# Reshaping a minibinder against a GIY-YIG nuclease family protein

The surface this binder covers is a stretch of β-strands and neighbouring loops, where hydrophobic side chains lie among charged ones. It belongs to the target, a GIY-YIG nuclease family protein from Hyphomicrobiales. Every structure and outcome here is a computed prediction, untested by experiment.

Target sequence: MPKHLVVAVDWFGPYKSIEDARAVMRQDNFAPGLYFAIGRTDPDEEIQPQYVGISTALASKVGNRHHKLGKIDNLSLWVGEVGTAAPGGRKLKKTPPTLDMAEWLLAFFLAPALNQKKTIDIPNVAVSLLNRWWKTDYETPYVRRPHADWPDLIDYLGHYYPTKIVWFGGKLKRVPPIIPSA

Starting binder sequence: MTAYEILEALLQEALAELAEEGETPSPEHVAELREYIAERAEAYEKYGESPEYITQQFRAILDVLLR

This is the structural model for those sequences.
């Protein structure tokens, strides 16, 4: 069992509709990966992280029948690949541990408004998650995160240590240690 | 080398590079990094991670911490 994981996610976007993102997922063979949705579900709400998810087959998962994505107005949808996962176009039978942990860390520490499951239990493996953002040409980097609530680094060292949430430009937030119940 | 010695050496290397470029993090920021390094070194020792792994992984993380 790995003791500590370092996971780098490359995010590509934004896509303004589910249909646009899904078309790209098919054409460019994004099979295992993540998706991250920014927007709002209420006109009085600020634009914010709404949902993070994963799939071994992104194009099948991200579709018009997705019960969470269809609720989001002003959608900004991002497709993510884990640098330690298989290259694009490779289909996997099981979710890789790095992909599963990346989703868990994002869901737990960012608590996107529509996520419910992985927001309760703290991750059971120490994980450092690095985020990098690219335009839809897959080659041109963004110089800063697309949203203030989407950090460059989430650094979880295990149950007994403060988690560090870091934004480029020197901003750092410490989240107190979370001791799991027996 | 202990995990702390590895992380401290990496920090000193990064601070020297910044100083050469005319950048000096505030004393408060450096103090925060020292506390962070101590916590991280303790975790790496507890997990038994190899010196090679510690070095490779912390360089990427330190780059984020100092930007």
């Amino acid at each position: 069992m790995p003791k500590h994981l370092v996971v780098a996610v490359d995010w590509f976007g934004p896509y303004k509709s589910i249909e646009d993102a899904r078309a790209v997922m098919r054409q460019d063979n994004f099979a295992p990966g993540l998706y991250f949705a920014i927007g709002r579900t209420d006109p009085d709400e600020e634009i914010q992280p709404q949902y993070v998810g994963i799939s071994t087959a992104l194009a099948s998962k991200v579709g018009n029948r997705h019960h969470k994505l269809g609720k989001i107005d002003n959608l900004s949808l991002w497709v993510g690949e884990v640098g330690t996962a298989a290259p694009g176009g490779r289909k996997l039978k099981k979710t890789p541990p790095t992909l599963d942990m990346a989703e868990w860390l994002l869901a737990f520490f960012l608590a996107p408004a529509l996520n419910q499951k992985k927001t309760i239990d703290i991750p059971n493996v120490a994980v450092s998650l690095l985020n990098r953002w690219w335009k839809t040409d897959y080659e041109t980097p963004y110089v800063r995160r697309p949203h203030a609530d989407w950090p460059d680094l989430i650094d979880y060292l295990g149950h007994y240590y403060p988690t560090k949430i870091v934004w480029f430009g020197g901003k750092l937030k410490r989240v107190p240690p979370i001791i799991p119940s027996a | 080398m202990t995990a702390y010695e590895i992380l401290e050496a990496l920090l000193q290397e990064a601070l020297a590079e910044l100083a050469e470029e005319g950048e000096t993090p505030s004393p408060e920021h450096v103090a925060e990094l020292r506390e962070y390094i101590a916590e991280r070194a303790e975790a790496y020792e507890k997990y038994g991670e190899s010196p090679e792994y510690i070095t490779q992984q912390f360089r990427a993380i330190l780059d984020v911490l100092l930007r």

The 67-residue binder meets the target mainly through helices 2 and 3. Each trial makes replacements in the parent, the best design so far, and is compared with it.

## R40H/A43T/Y47D/L65F

Is R40H/A43T/Y47D/L65F predicted to bind less or more avidly than the parent?

Less avidly, and its position on the target becomes uncertain. In the parent, R40 forms a salt bridge with target D155, A43 lies against target L157 and Y161, Y47 hydrogen-bonds to the target's L157 backbone, and L65 meets target V166. With all these changed together, no single replacement can be blamed.

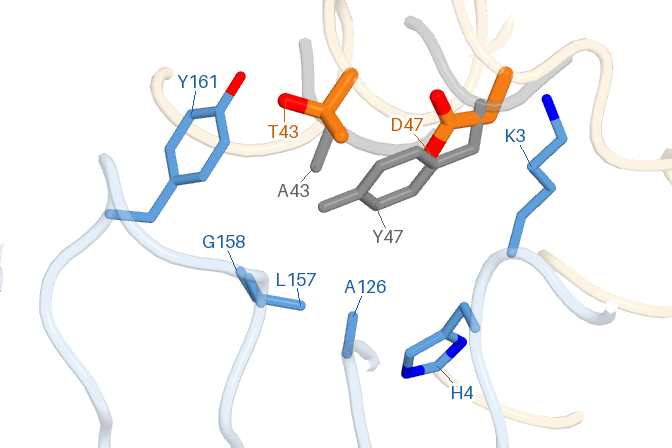
Y47D and A43T, overlaid on the parent's pose near target K3, L157 and Y161, with old side chains gray, new ones orange and target residues blue. These views use one predicted model apiece and draw its polar contacts as dashes; the text goes by what most predictions agree on, which may be fewer bonds.

## Y36F

Is Y36F a good or bad idea for predicted binding?

A bad one: it drops, and no reliable pose emerges. Y36, on helix 2, hydrogen-bonds to target D155 and lies against target K164. Phenylalanine keeps the ring but lacks the hydroxyl, which suggests that the hydrogen bond matters.

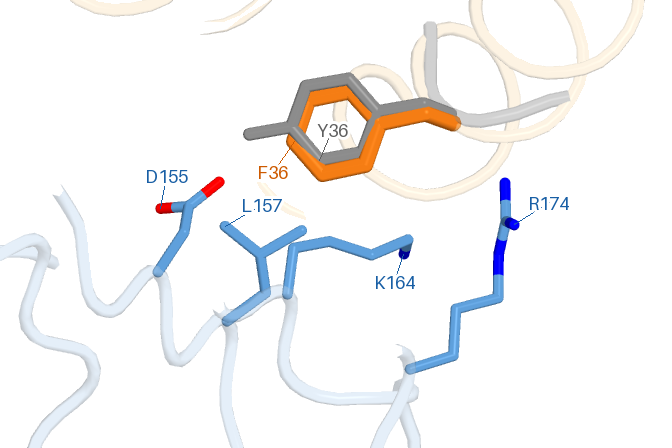
Y36F, overlaid on the parent's pose beside target D155 and K164.

## A43L/K46H

Does the binder bind better in the prediction with A43L/K46H?

No, worse, with no dependable placement. On helix 2, the small A43 fits against target L157 and Y161, while K46 only grazes target Y160 and Y161. Leucine may crowd that space, though the histidine could also contribute.

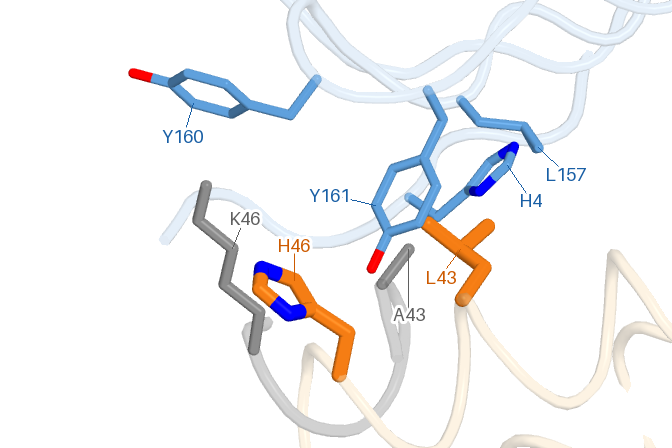
A43L and K46H near target L157, Y160 and Y161.

## A60K

Is A60K a predicted gain, loss or wash?

A loss, leaving the pose in doubt. A60, on helix 3, just brushes target L130. So faint a contact does not explain the result.

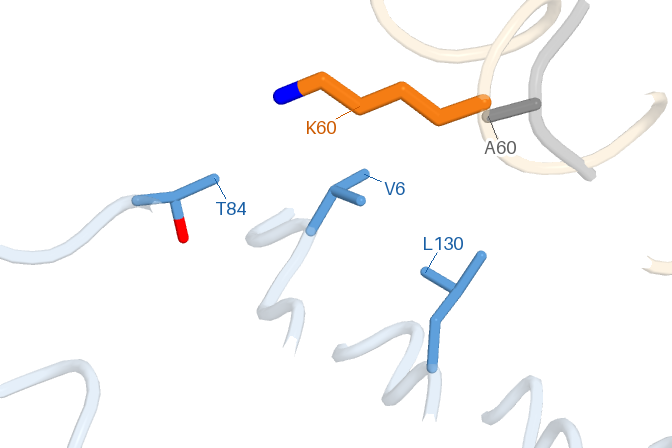
A60K near target V6 and L130.

## R40L

True or false: with R40L, the binder is expected to bind less well than the parent.

True, and it cannot be placed with confidence. R40, on helix 2, pairs with target D155, hydrogen-bonds to target S128 and rests against target L157. Leucine could supply only the nonpolar contact, so the positive charge probably matters.

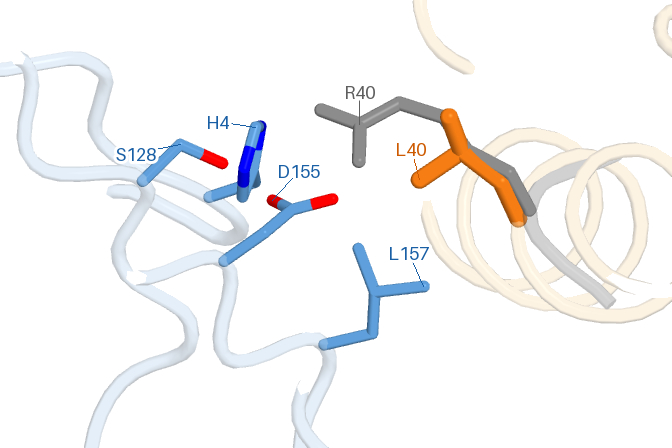
R40L, overlaid on the parent's pose by target S128, D155 and L157.

## Y36L/E39L

Is Y36L/E39L predicted to be a stronger or weaker binder than the parent?

Weaker, with an unresolved pose. The leucines can make neither Y36's hydrogen bond to target D155 nor E39's salt bridge to target K164. This charged patch seems to need polar partners.

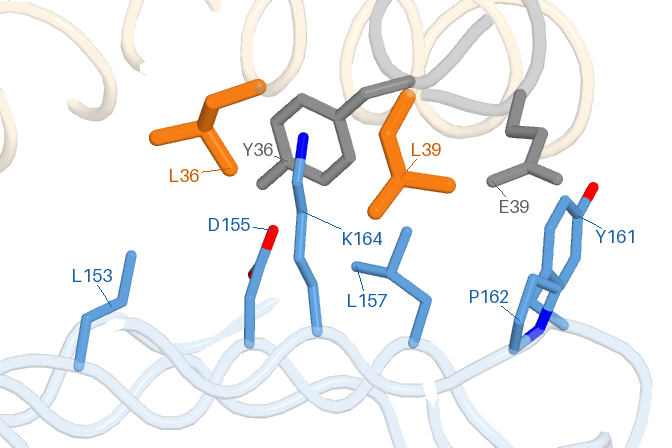
Y36L and E39L near target D155 and K164.

## H29K/R40K/Y53D/A60K

Does H29K/R40K/Y53D/A60K bind less or more avidly in the prediction?

Far more avidly, and it becomes the parent. K40 keeps the salt bridge to target D155 and the contact with target L157. The rest touch lightly: K29 at target G170, where H29 had no steady contact, K60 at target V6 and L130, and D53 at target K3, giving up Y53's hydrogen bond to the target's H4 backbone.

Elsewhere, Y36 gains target L172, and Y44 and E49 reach target H4, so the binder may be better seated overall. No one replacement can take the credit, and A60K, unfavorable alone, is carried forward with the others.

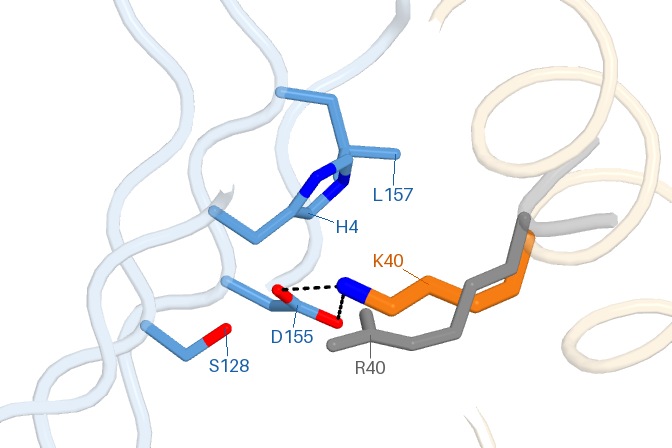
R40K beside target S128, D155 and L157.

## E39L

For predicted binding, is E39L on its own a good idea or a bad one?

A very bad one: binding falls sharply and the pose becomes unreliable. In this parent, E39 on helix 2 forms salt bridges with target K164 and R174. Leucine presumably leaves those positive charges short of a partner.

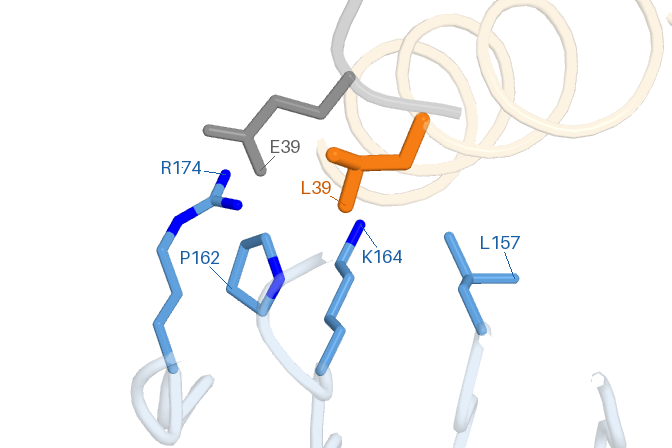
E39L near target K164 and R174.

## E32A/E42G

Is the binder expected to bind better with E32A/E42G?

No, far worse, and without a trustworthy pose. E32 lies against target L172 and E42 against target Y161, so even these charged side chains provide packing surface. Both replacements strip it away, and glycine may also loosen helix 2.

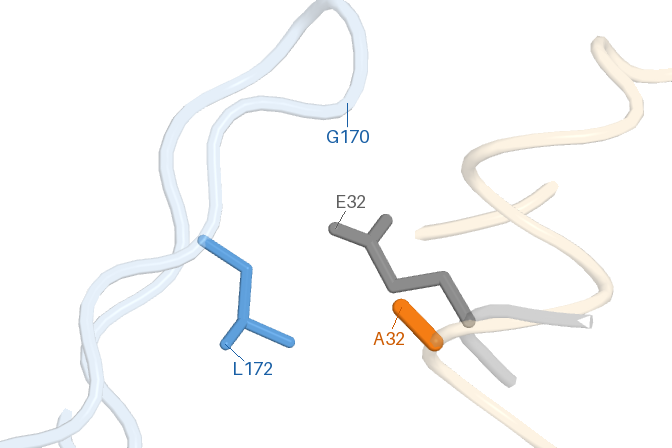
E32A, overlaid on the parent's pose near target G170 and L172.

## Y47D

Does Y47D alone come out as a predicted gain, loss or wash?

A gain, making this the new parent. Y47, at the end of helix 2, touched target M1 and A126 and hydrogen-bonded to the target's L157 backbone. D47 instead hydrogen-bonds to target H4. Nearby, E49 shifts its packing from target H4 to P2 and bonds to the target's K3 backbone, while D53 also meets target P2.

The short acid appears to improve the fit around the target's N-terminus. Its presence in the unsuccessful first trial shows how a group can hide a useful replacement.

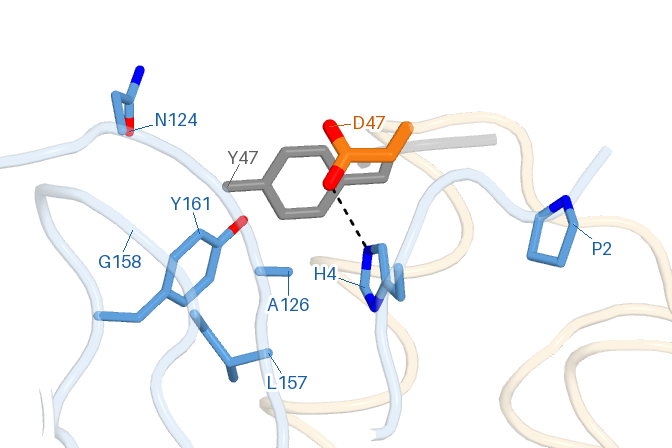
Y47D among target P2, H4, A126 and L157.

## E42L/Q57Y

True or false: with E42L/Q57Y, the binder is expected to bind less well than the parent.

True, far less well. L42 only skims target Y161, against which E42 rested. On helix 3, Y57 touches target P2 and V6 but loses Q57's hydrogen bond to the target's H4 backbone. The backbone bonds that K29 and R67 make to target G170 and G169 also disappear, hinting at a wider shift that either replacement could cause.

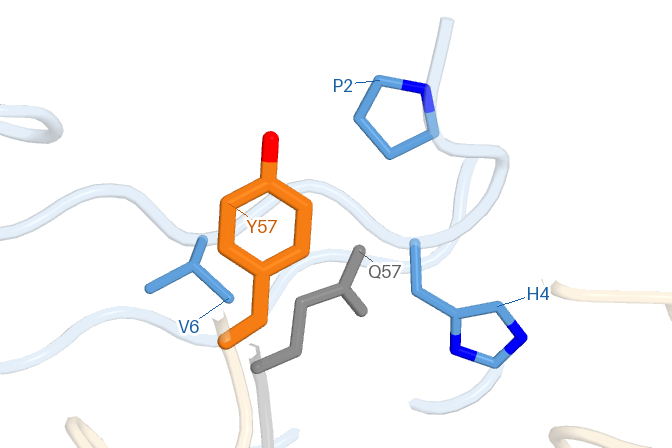
Q57Y near target P2, H4 and V6.

## E39N

Is E39N a stronger or weaker binder in the prediction?

Much weaker. E39 reaches target K164 and R174 and leans on target P162, whereas the shorter, neutral N39 only brushes target L157 and P162. The bonds to target G169 and G170 vanish again. Taken with E39L, this suggests that polarity is not enough, and that glutamate's charge, length or both count.

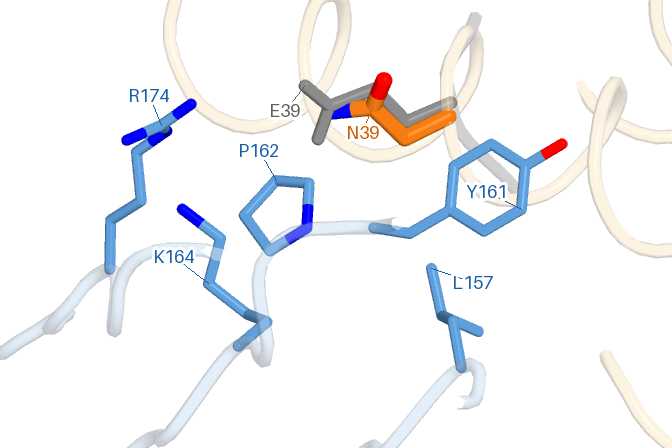
E39N near target P162, K164 and R174.

## K29D/D47E

Is K29D/D47E expected to bind less or more avidly than the parent?

Far less avidly. K29, on helix 2, donated a hydrogen bond to the target's G170 backbone, and D29 finds no lasting contact. E47 still touches target H4 but no longer hydrogen-bonds to it, and G48 loses its bond to target K3. Both ends of the helix lose anchors, so either replacement may be responsible.

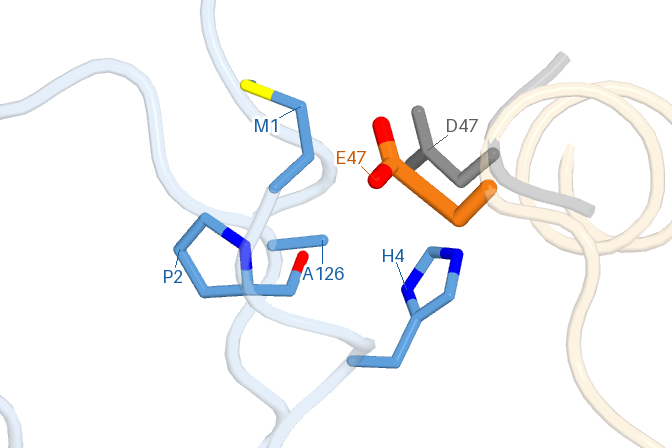
D47E near target P2 and H4.

## K29Y/Y36H

Is K29Y/Y36H a good or bad idea for predicted binding?

A good one: it rises, and the variant becomes the parent. Y29 trades lysine's hydrogen bond for packing against target G170 and L172. H36 keeps the hydrogen bond to target D155, which phenylalanine and leucine cannot make, and exchanges contact with target L172 for L157. L65 also gains target L153.

The two rings may cover the hydrophobic surface better, though their effects are not separated. E39 loses its salt bridge to target K164, so that particular pairing appears dispensable here.

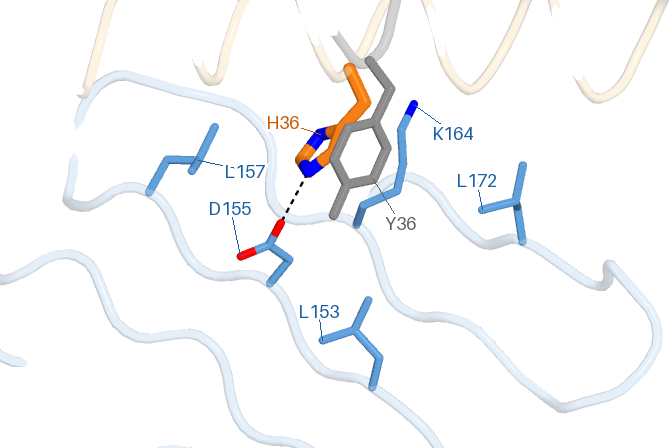
Y36H beside target D155, L157, K164 and L172.

## Y44M

Does Y44M make the binder bind better in the prediction?

No, far worse. M44, on helix 2, touches target H4 just as Y44 did. I61 loses contact with target S128, but other contacts appear, so these changes do not account for the size of the drop. A flat, rigid ring may support the histidine better than a flexible chain.

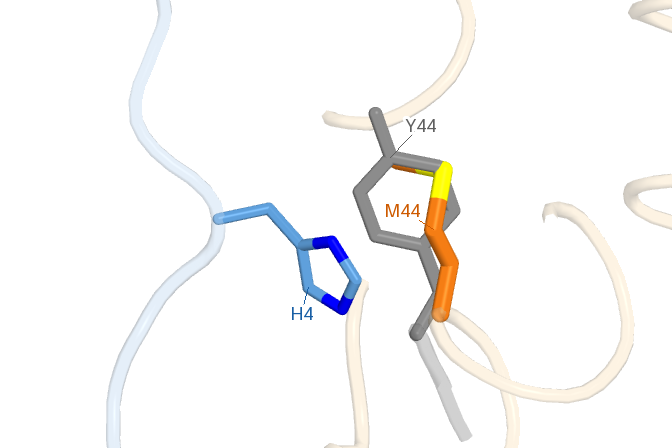
Y44M beside target H4.

## K40R/D47E

Is K40R/D47E a gain, loss or wash for predicted binding?

A loss. R40 reproduces K40's contacts with target S128, D155 and L157. E47 lies against target K3 and H4 but again lacks the hydrogen bond to H4, and D53 leaves target P2. The longer acid is the likelier cause, although it is never tested alone.

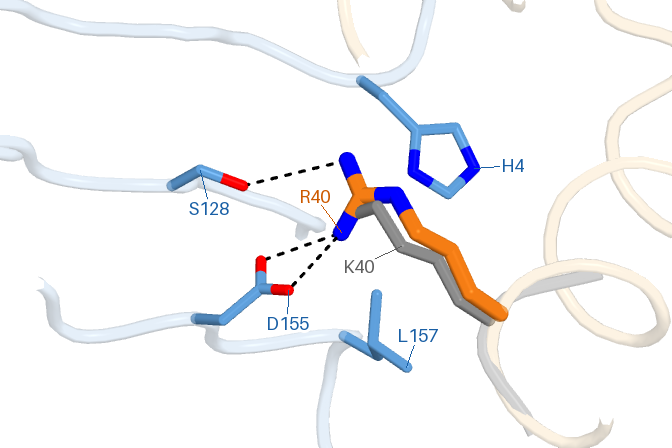
K40R beside target S128, D155 and L157.

## K60P

True or false: with K60P, the binder is expected to bind less well than the parent.

False; it binds about as well, and the parent is retained. K60 only grazes target V6 and L130, and P60 still brushes L130. Proline usually strains a helix, yet contacts gained and lost elsewhere seem to balance. This side chain probably contributes little directly.

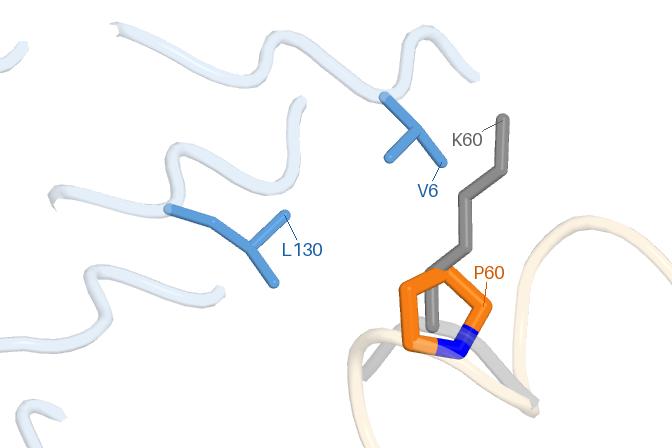
K60P near target V6 and L130.

## E42G/Q57M/I61M/L65A

Is E42G/Q57M/I61M/L65A predicted to be stronger or weaker than the parent?

Much weaker, with no credible placement. In the parent, E42 meets target Y161. Along helix 3, Q57 bonds to the target's H4 backbone, I61 touches target S128, and L65 covers target L153 and V166. Lost packing and a lost hydrogen bond are both plausible causes.

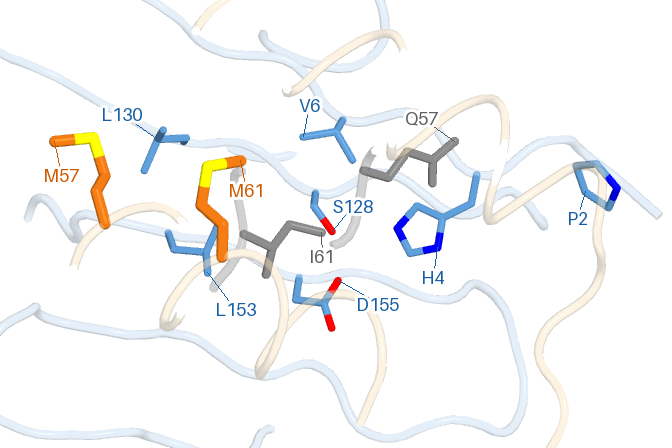
Q57M and I61M near target H4, V6, S128 and L130.

## The resulting design

The best design is the parent that emerged from the K29Y/Y36H trial. Relative to the start, it carries H29Y/Y36H/R40K/Y47D/Y53D/A60K. It is predicted to bind far better, with a confidently modelled interface.

Final binder sequence: MTAYEILEALLQEALAELAEEGETPSPEYVAELREHIAEKAEAYEKDGESPEDITQQFRKILDVLLR

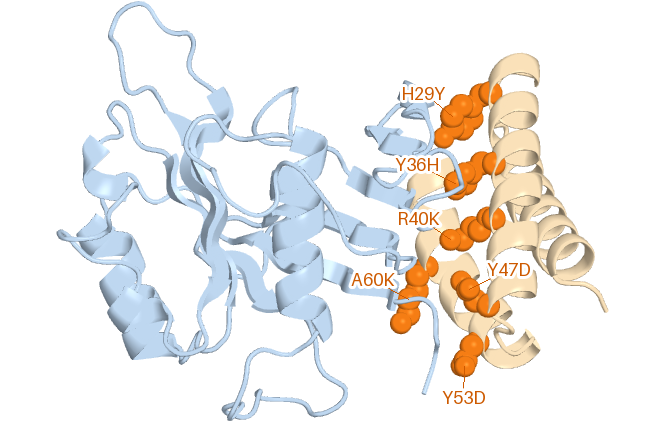
The whole final complex, with the target pale blue, the binder pale orange and side chains that differ from the start as orange spheres.

## What this target wants from a binder

At the centre, the predictions favor two partners for target D155: a hydrogen-bonding ring at binder position 36 and a positive side chain at 40, here histidine and lysine. They also favor glutamate at 39, near target P162, K164 and R174, although its salt bridges vary between designs.

Around target H4, they favor tyrosine at binder position 44 and aspartate at 47. With less certainty, since the evidence comes from grouped replacements, they favor glutamine at 57 for the target's backbone, tyrosine at 29 and glutamate at 32 over target L172, and alanine at 43 and glutamate at 42 beside target Y161. I61, V64 and L65 supply nonpolar packing along the target's strands, while position 60 looks tolerant in the final design.

The predictions argue against purely hydrophobic side chains at 36, 39 or 40, asparagine at 39, methionine at 44 and, more tentatively, lengthening the acid at 47 or adding bulk at 43.